# Side-chain replacements in a minibinder against a DUF695 protein

The binder covered a stretch of β-strands and neighboring helices on a DUF695 domain-containing protein from Pseudomonadota. This surface mixed aromatic and aliphatic side chains with acidic and basic ones.

Target sequence: MTGKTFNIQIPEAHFTLFDAERDGLPEVIVVNDALLAFPHPELFPWHLRVRLLIEETVQNGMPSPTESKLLFEIGDAIEAAVLYGCTQLGAKNALFLARSTWNEVRELLFQVHDPEIADAALRHLLKSRNWPREWEYRMHEDAQWKEAAYVFALFPLARGNDA

Starting binder, 79 residues: MRPKLYYKLKMTGQELKDLLQFIKDEAEYYGDRANGYMKKRIKQVEELIKEYEKSYGPDDEVEYYNPFTPEEYLELIKQ

Modelled complex:
């Protein structure tokens, strides 16, 4: 029996920012638009959501400039932990999908190949220091990429199309 | 559940300035990974902040809405 080695090339990330509204408050969403045409969504069937609580806000629920810098530092550590390392696919373990900021919460969204690798990395990261901001994560199977579809729907809405 | 891209929100002049500054900071964070839309957005936001500071005090009520039309979004995401 001959098997084929499967190699995945993850596209270089590109980002589109959407200035939006949800439930009467502004929402800013940044999407990795390189994933719109990603050819192997079936290899990343787990949705990972990381929630960071924003402490220093302006009145509309957005972080202050100082808070935003801190949230980026925390987010960079989380992203590195989620993406770090090669898998049996010869690629990183996850795809960065989107970042949302709304109503005193920042969310980082990923599609993940091996949830045990991601969970181990995030458990380690949580224990590695006393974090100046509260954050948590959860994963669920999303083989149909339904969570990504909600984010990708912003693009046809920007074009005036129904999603 | 879905965010709305074409909206109006009433806010104070200070809230608008803070929102625009946040959008600028988010876009600048990505640097070279930003597409043409984000780079154009940074420039637009810088001009909007200047204009609002001249036009409104921090306690004035203003209506804010997304300055891009659907056509502008389409043009930028093709880059």
């Amino acid at each position: 029996m001959t098997g084929k080695t499967f190699n995945i090339q993850i596209p270089e990330a590109h980002f589109t920012l959407f200035d939006a509204e949800r439930d009467g408050l502004p929402e800013v969403i940044v999407v990795n638009d390189a994933l719109l045409a990603f050819p192997h969504p079936e290899l990343f069937p787990w949705h990972l959501r990381v929630r960071l609580l924003i402490e220093e806000t302006v009145q509309n629920g957005m972080p202050s400039p100082t808070e935003s810098k801190l949230l980026f530092e925390i987010g960079d550590a989380i992203e590195a932990a989620v993406l770090y390392g090669c898998t049996q696919l010869g690629a990183k373990n996850a795809l960065f999908l989107a970042r949302s900021t709304w109503n005193e919460v920042r969310e980082l969204l990923f599609q993940v190949h091996d949830p045990e690798i991601a969970d181990a990395a995030l458990r380690h990261l949580l224990k590695s220091r006393n974090w100046p901001r509260e954050w948590e994560y959860r994963m669920h199977e999303d083989a149909q990429w339904k969570e990504a579809a909600y984010v990708f729907a912003l693009f046809p809405l920007a074009r005036g199309n129904d999603a | 559940m879905r965010p709305k891209l074409y909206y109006k929100l009433k806010m104070t002049g200070q809230e608008l300035k803070d929102l625009l500054q946040f959008i600028k900071d988010e876009a600048e964070y990505y640097g070279d990974r930003a597409n043409g839309y984000m780079k154009k957005r940074i420039k637009q936001v810088e001009e909007l902040i200047k204009e609002y500071e001249k036009s409104y005090g921090p306690d004035d009520e203003v209506e804010y809405y997304n300055p891009f039309t659907p056509e502008e979004y389409l043009e930028l995401i093709k880059q």

All structures and outcomes here were computational predictions, and none came from an experiment.

The binder's first helix lay across the target's strands, reaching target Phe72, Arg99 and Arg106. Its N-terminal segment ran beside target Phe18 to Glu21, and the loop after the first helix met target Phe15. Each variant was made from, and compared with, the best design so far.

## p.Pro3Glu and p.Arg33Leu

Together, p.Pro3Glu and p.Arg33Leu were predicted to weaken the interaction, and the starting design was retained. Both sites lay in binder loops. Pro3 had rested against target Ile29, whereas glutamate, poorly suited to a nonpolar neighbor, found no stable partner. Leu33 still touched target Phe15 but lacked the backbone hydrogen bond Arg33 had made to it. The two effects could not be separated.

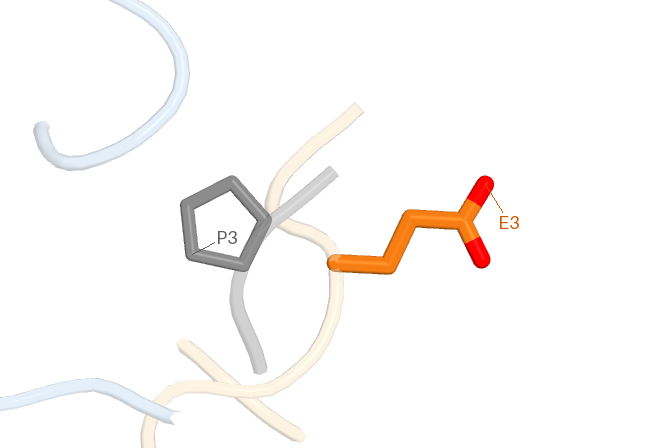
Site of p.Pro3Glu, with the old binder overlaid on the new pose, the old side chain gray and the new orange; target residues, blue in these close-ups, are too distant to appear. These views use one predicted model apiece and draw its polar contacts as dashes; the text counts only contacts that most of the models share.

## p.Leu19Ile, p.Glu26Asp and p.Tyr29Glu

In a word, the prediction for p.Leu19Ile, p.Glu26Asp and p.Tyr29Glu was worse, so these first-helix replacements were dropped. Ile19 kept target Pro26 but exchanged Met62 for Asn60. Asp26 formed salt bridges with target Arg99 and Arg106, where glutamate had engaged only the latter. Glu29 stayed against target Phe72 but lost tyrosine's hydrogen bond to Asp76. Reduced nonpolar packing and a new negative charge near that aspartate may have outweighed the extra bridge.

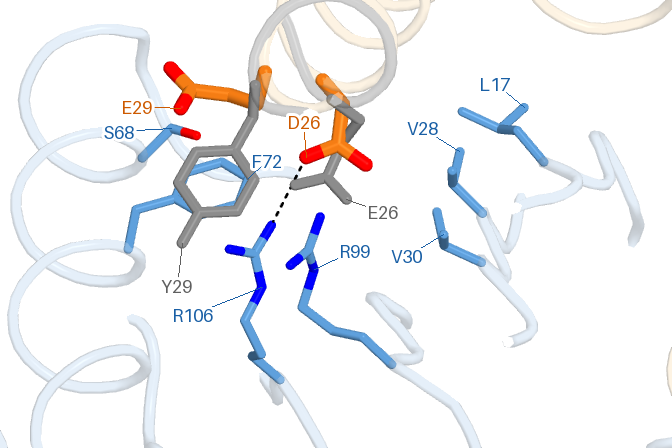
Replacements p.Glu26Asp and p.Tyr29Glu, with target residues including Phe72, Arg99 and Arg106.

## p.Met1Glu and p.Glu15Asp

The p.Met1Glu and p.Glu15Asp variant looked equivalent in predicted binding and was not adopted. The binder's terminal methionine had grazed target Arg22, and glutamate merely brushed Arg22, Asp23 and Tyr150. In the first helix, the shorter Asp15 preserved the contact with target Gln59, suggesting that side-chain length mattered little there.

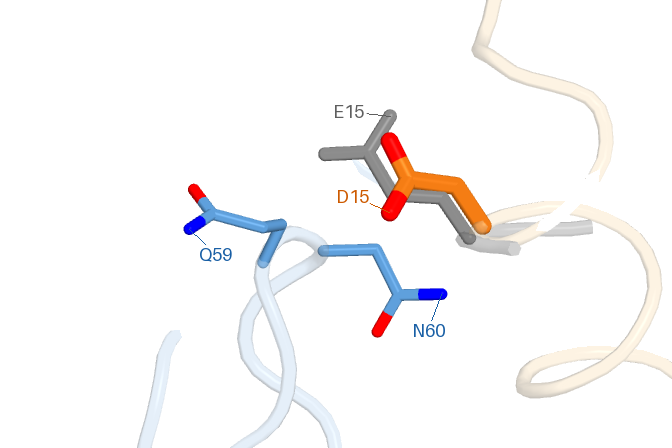
Replacement p.Glu15Asp beside target Gln59 and Asn60.

## p.Leu5Ile, p.Ala34Ser and p.Asn35Asp

For p.Leu5Ile, p.Ala34Ser and p.Asn35Asp, the model indicated better binding, and all three loop replacements were carried forward. Ile5 kept target Phe18 while releasing Leu154. Ala34 had only skimmed target Phe15, but serine hydrogen-bonded to its backbone and contacted His14. Asp35 also met His14, giving up asparagine's hydrogen bonds to target Phe15, Thr16 and Asp33.

Elsewhere, binder Arg33 lost its hold on Phe15, while binder Glu26 and Tyr30 gained contacts with target Arg99. Serine's hydroxyl may have helped secure the loop against the strand, although no replacement could be credited individually.

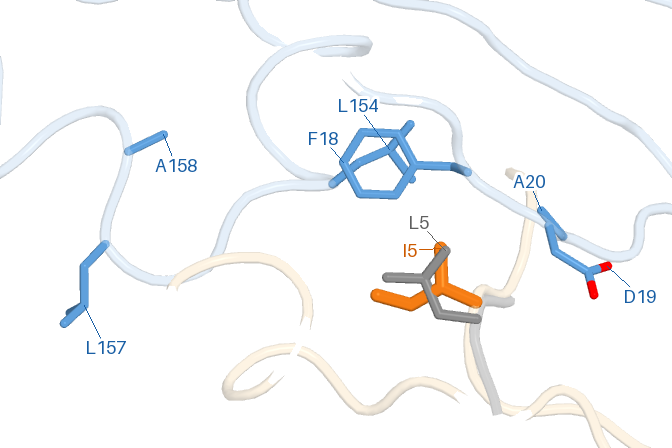
Replacement p.Leu5Ile, with target residues including Phe18 and Leu154.

## p.Tyr7Val and p.Tyr64Met

The computed consequence of p.Tyr7Val and p.Tyr64Met was preserved binding, and the best design so far stood. Binder Tyr7, in the N-terminal loop, and Tyr64, in the second strand, had both hydrogen-bonded to target Asp19. Valine lost that bond and the packing along target Asp19 to Glu21, while methionine hardly reached Asp19. Binder Tyr6, however, now bonded to the aspartate and may have compensated.

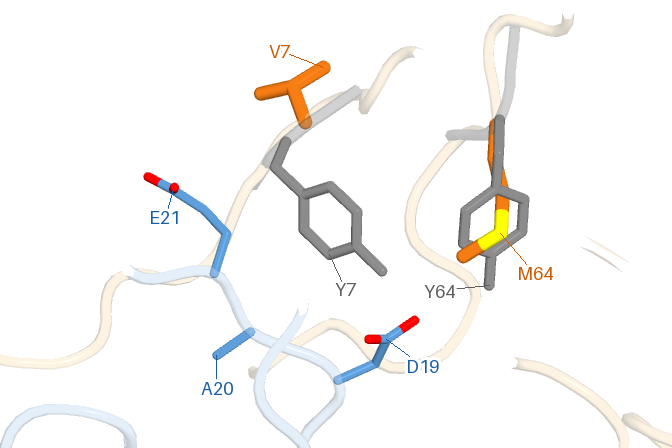
Replacements p.Tyr7Val and p.Tyr64Met near target Asp19, Ala20 and Glu21.

## p.Ala27Glu and p.Pro67Glu

The pair p.Ala27Glu and p.Pro67Glu was predicted to weaken the interaction greatly and was discarded. Position 27, in the first helix, only grazed target Leu17 before and after, and loop position 67 lost a marginal contact with target Asp19. Binder Ile23 also lost its packing against both residues. A larger, charged side chain near the hydrophobic Leu17 may have disturbed the helix's seating, though the direct contacts explained little.

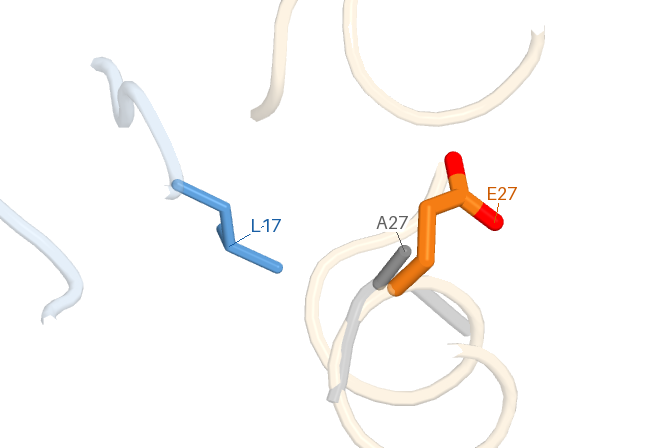
Replacement p.Ala27Glu beside target Leu17.

## p.Ile23Met and p.Tyr73Glu

The prediction for p.Ile23Met and p.Tyr73Glu came out better, making this variant the best design so far. In the first helix, Ile23 had contacted target Leu17, Asp19 and Val28; methionine kept only Asp19, while binder Tyr30 took up Leu17. In the third helix, position 73 left target Phe18 to lie against Pro156 and form a salt bridge with Arg159. Glutamate suited that site, offering methylene groups to the proline and a carboxylate to the arginine, but its contribution was not isolated.

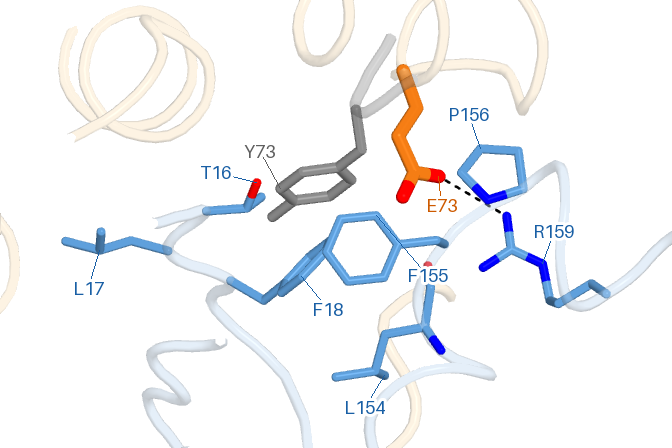
Replacement p.Tyr73Glu, with target residues including Phe18, Pro156 and Arg159.

## p.Leu16Ala, p.Tyr65Glu and p.Pro67Lys

With p.Leu16Ala, p.Tyr65Glu and p.Pro67Lys, modelled binding looked much the same, and none was kept. Position 16 in the first helix and loop positions 65 and 67 had no lasting target contact before or after, which probably explained their tolerance of such different chemistry.

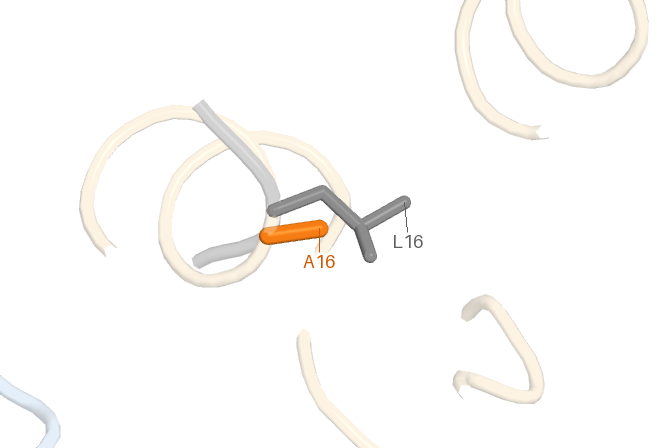
Site of p.Leu16Ala, with no target residue near enough to draw.

## p.Leu9His, p.Asp25Phe and p.Glu26Leu

For p.Leu9His, p.Asp25Phe and p.Glu26Leu, the expectation was far worse binding, and the variant was rejected. It could not be placed reliably on the target, so its contacts were unknown. Previously, Leu9 in the first strand had lain against target Glu21, Gly24 and Pro26, and Asp25 in the first helix had skirted target Pro65, Ser68 and Phe72. Binder Glu26 had bridged target Arg99 and Arg106, which uncharged leucine could not do. That loss was one plausible cause among the three changes.

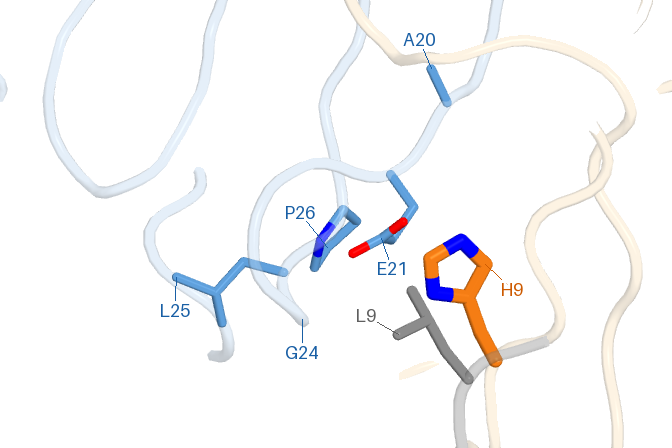
Replacement p.Leu9His, overlaid on the earlier design's pose, with target residues including Glu21, Gly24 and Pro26.

## p.Ile5Val and p.Glu73Asp

The predicted consequence of p.Ile5Val and p.Glu73Asp was weakened binding, so neither was retained. Each shortened a side chain by one carbon. Val5 lost target Phe18 and only brushed Leu157, while Asp73 lost both target Pro156 and Arg159. Binder Leu74 also left Pro156 and Leu157. Although binder Asp35 picked up a salt bridge to Arg159, this apparently did not make up for the missing packing.

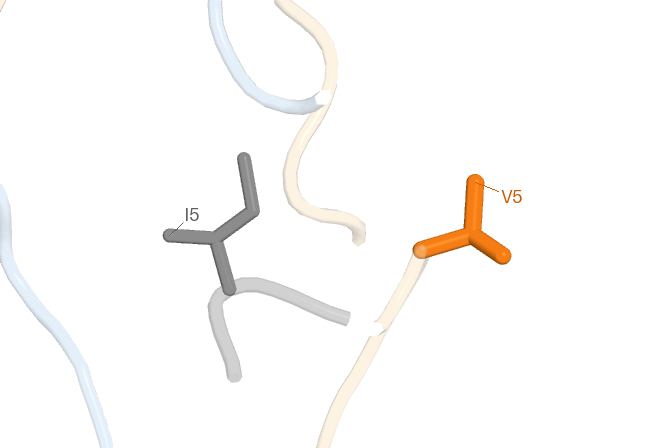
Site of p.Ile5Val, with the old binder overlaid on the new pose and no target residue within drawing range.

## p.Tyr29Asn and p.Glu73Gln

Together, p.Tyr29Asn and p.Glu73Gln left the predicted interaction about the same and were not adopted. Asn29 kept target Phe72 without the hydrogen bond to Asp76. Gln73 kept target Pro156 without the salt bridge to Arg159. Both polar interactions therefore seemed dispensable, and since glutamine matches glutamate in length, reach may have mattered more than charge at position 73.

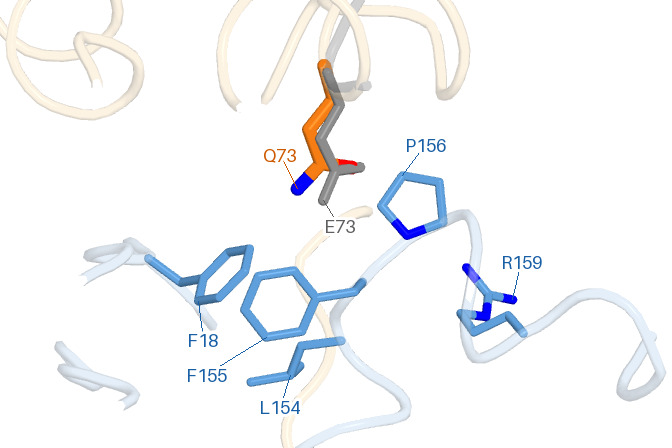
Replacement p.Glu73Gln, with target residues including Pro156 and Arg159.

## p.Tyr7Phe, p.Glu15Lys and p.Tyr64Asp

The computed verdict on p.Tyr7Phe, p.Glu15Lys and p.Tyr64Asp was much worse, and the variant was set aside. Lys15 kept target Gln59 and added a backbone hydrogen bond to Asn60. Phe7, however, touched only target Glu21, and Asp64 had no stable partner, so both tyrosine bonds to target Asp19 disappeared. Binder Lys4 and Ile5 also lost target Glu21 and Phe18, respectively. Unlike in the p.Tyr7Val variant, Tyr6 did not step in, and the new carboxylate may have repelled Asp19.

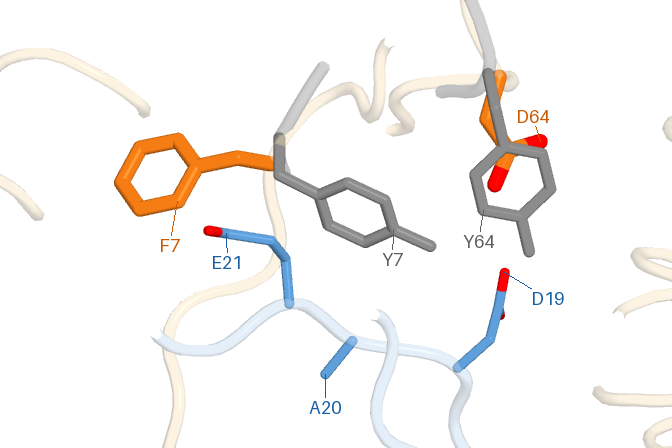
Replacements p.Tyr7Phe and p.Tyr64Asp near target Asp19, Ala20 and Glu21.

## p.Gln14Ala and p.Glu26Leu

The p.Gln14Ala and p.Glu26Leu variant looked like a large step backward in the model and was dropped. The binder shifted on the target. Ala14, in the first helix, lost only a glancing contact with target Gln59, whereas Leu26 lost target Phe72 and both arginine salt bridges. Binder Met11 and Leu19 also left target Pro26. With so little at stake at position 14, removal of the anchoring carboxylate was the likelier cause.

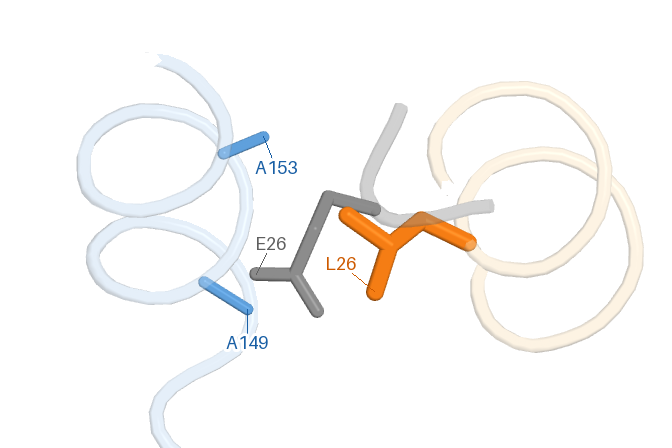
Replacement p.Glu26Leu near target Ala149 and Ala153, with the old binder overlaid on the new pose.

## p.Ala27Gly and p.Pro70Lys

For p.Ala27Gly and p.Pro70Lys, the prediction was poorer binding, and neither went forward. Gly27 grazed target Leu17 as alanine had. In the third helix, Lys70 lost proline's faint contacts with target Pro156 and Arg159, and binder Glu73 lost its salt bridge. Because that bridge had seemed dispensable, the contacts gave no clear explanation. Glycine may have destabilized the first helix, or lysine may have been unwelcome near the arginine.

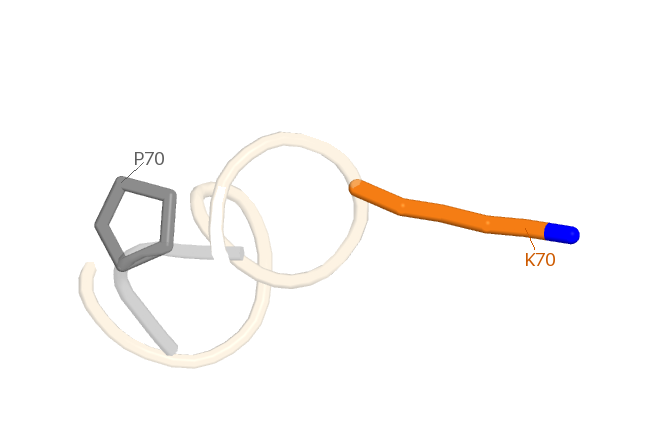
Site of p.Pro70Lys, with the old binder overlaid on the new pose and no target residue close enough to show.

## p.Arg2Leu, p.Tyr7Met and p.Arg41Lys

The modelled consequence of p.Arg2Leu, p.Tyr7Met and p.Arg41Lys was weakened binding, leaving the best design so far in place. Near the N-terminus, Leu2 retained target Tyr150, and Met7 preserved tyrosine's packing but not its hydrogen bond to target Asp19. In the second helix, Lys41 lost arginine's salt bridge to the same aspartate and merely brushed target Leu17. Depriving Asp19 of two polar partners at once was a plausible reason.

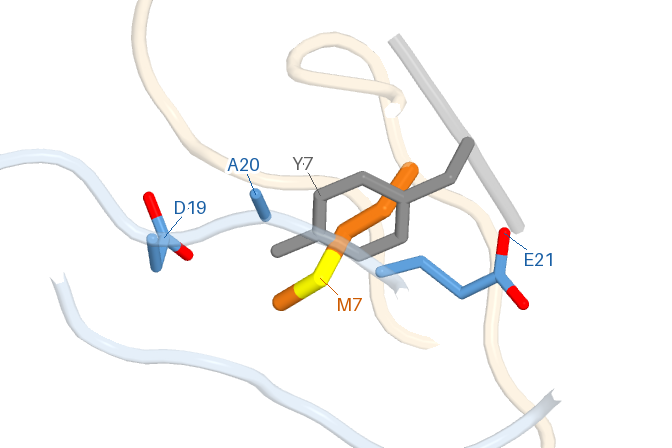
Replacement p.Tyr7Met beside target Asp19, Ala20 and Glu21.

## p.Gln14Glu, p.Glu26Pro and p.Tyr37His

The combination of p.Gln14Glu, p.Glu26Pro and p.Tyr37His was predicted to weaken the interaction severely and was rejected. No trustworthy arrangement of the complex emerged. Binder Gln14 had hardly touched the target, while Tyr37, in the second helix, had packed against target Phe18. Proline at binder position 26 removed the charge facing target Arg99 and Arg106 and, lacking a backbone amide hydrogen, could also have disrupted the helix.

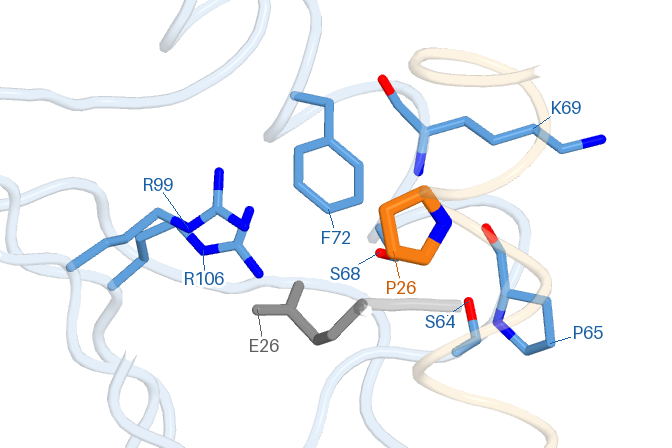
Replacement p.Glu26Pro, overlaid on the earlier design's pose, with target residues including Phe72, Arg99 and Arg106.

## p.Arg2Tyr, p.Tyr30Leu and p.Glu73Arg

The prediction for p.Arg2Tyr, p.Tyr30Leu and p.Glu73Arg was neutral, and they were not kept. Tyr2 stayed on target Tyr150. Leu30, in the first helix, retained the hydrophobic patch of target Phe15, Leu17 and Val30 while losing tyrosine's packing and hydrogen bond with Arg99. Arg73 kept target Pro156 and traded the salt bridge for a hydrogen bond to the backbone of Leu154. Preserved packing probably accounted for the tolerance, even of a charge reversal.

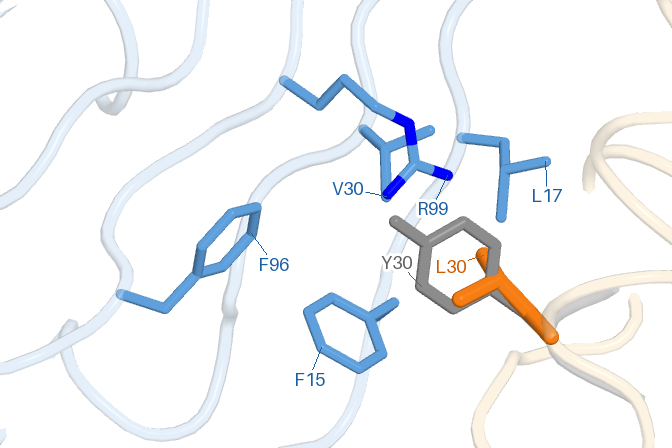
Replacement p.Tyr30Leu among target Phe15, Leu17, Val30, Phe96 and Arg99.

## The final design

The best design overall carried p.Leu5Ile, p.Ile23Met, p.Ala34Ser, p.Asn35Asp and p.Tyr73Glu. It was predicted to bind far better than the starting design, with a confidently modelled interface.

Final sequence: MRPKIYYKLKMTGQELKDLLQFMKDEAEYYGDRSDGYMKKRIKQVEELIKEYEKSYGPDDEVEYYNPFTPEEELELIKQ

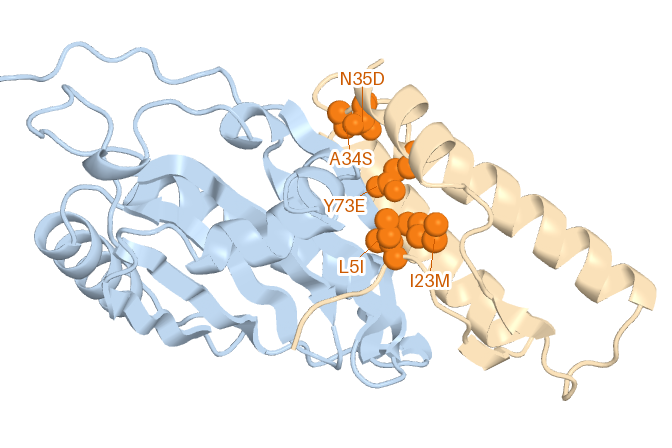
The final complex, with the target pale blue, the binder pale orange and side chains that differ from the start as orange spheres.

## What the predictions favored on this target

Because replacements came in groups, these preferences were inferences. The clearest was for glutamate at binder position 26, facing target Arg99 and Arg106; every variant with leucine or proline there fared far worse. Target Asp19 appeared to need several polar partners, supplied by binder Tyr7, Arg41 and Tyr64, although Tyr6 could apparently stand in for the tyrosines.

Around these anchors, the predictions favored nonpolar packing: binder Ile5 on target Phe18, binder Leu19 and Phe22 around target Met62, and tyrosine or leucine at position 30 on target Phe15, Leu17 and Val30. Position 73 accepted glutamate, glutamine or arginine, all long enough to reach target Pro156. Met23, Ser34 and Asp35 belonged to improved variants, without individual proof of benefit.

The predictions argued against removing the charge at binder position 26, stripping target Asp19 of partners or placing an acid near it, shortening binder positions 5 and 73 together, and exchanging binder Ala27 for glutamate or glycine.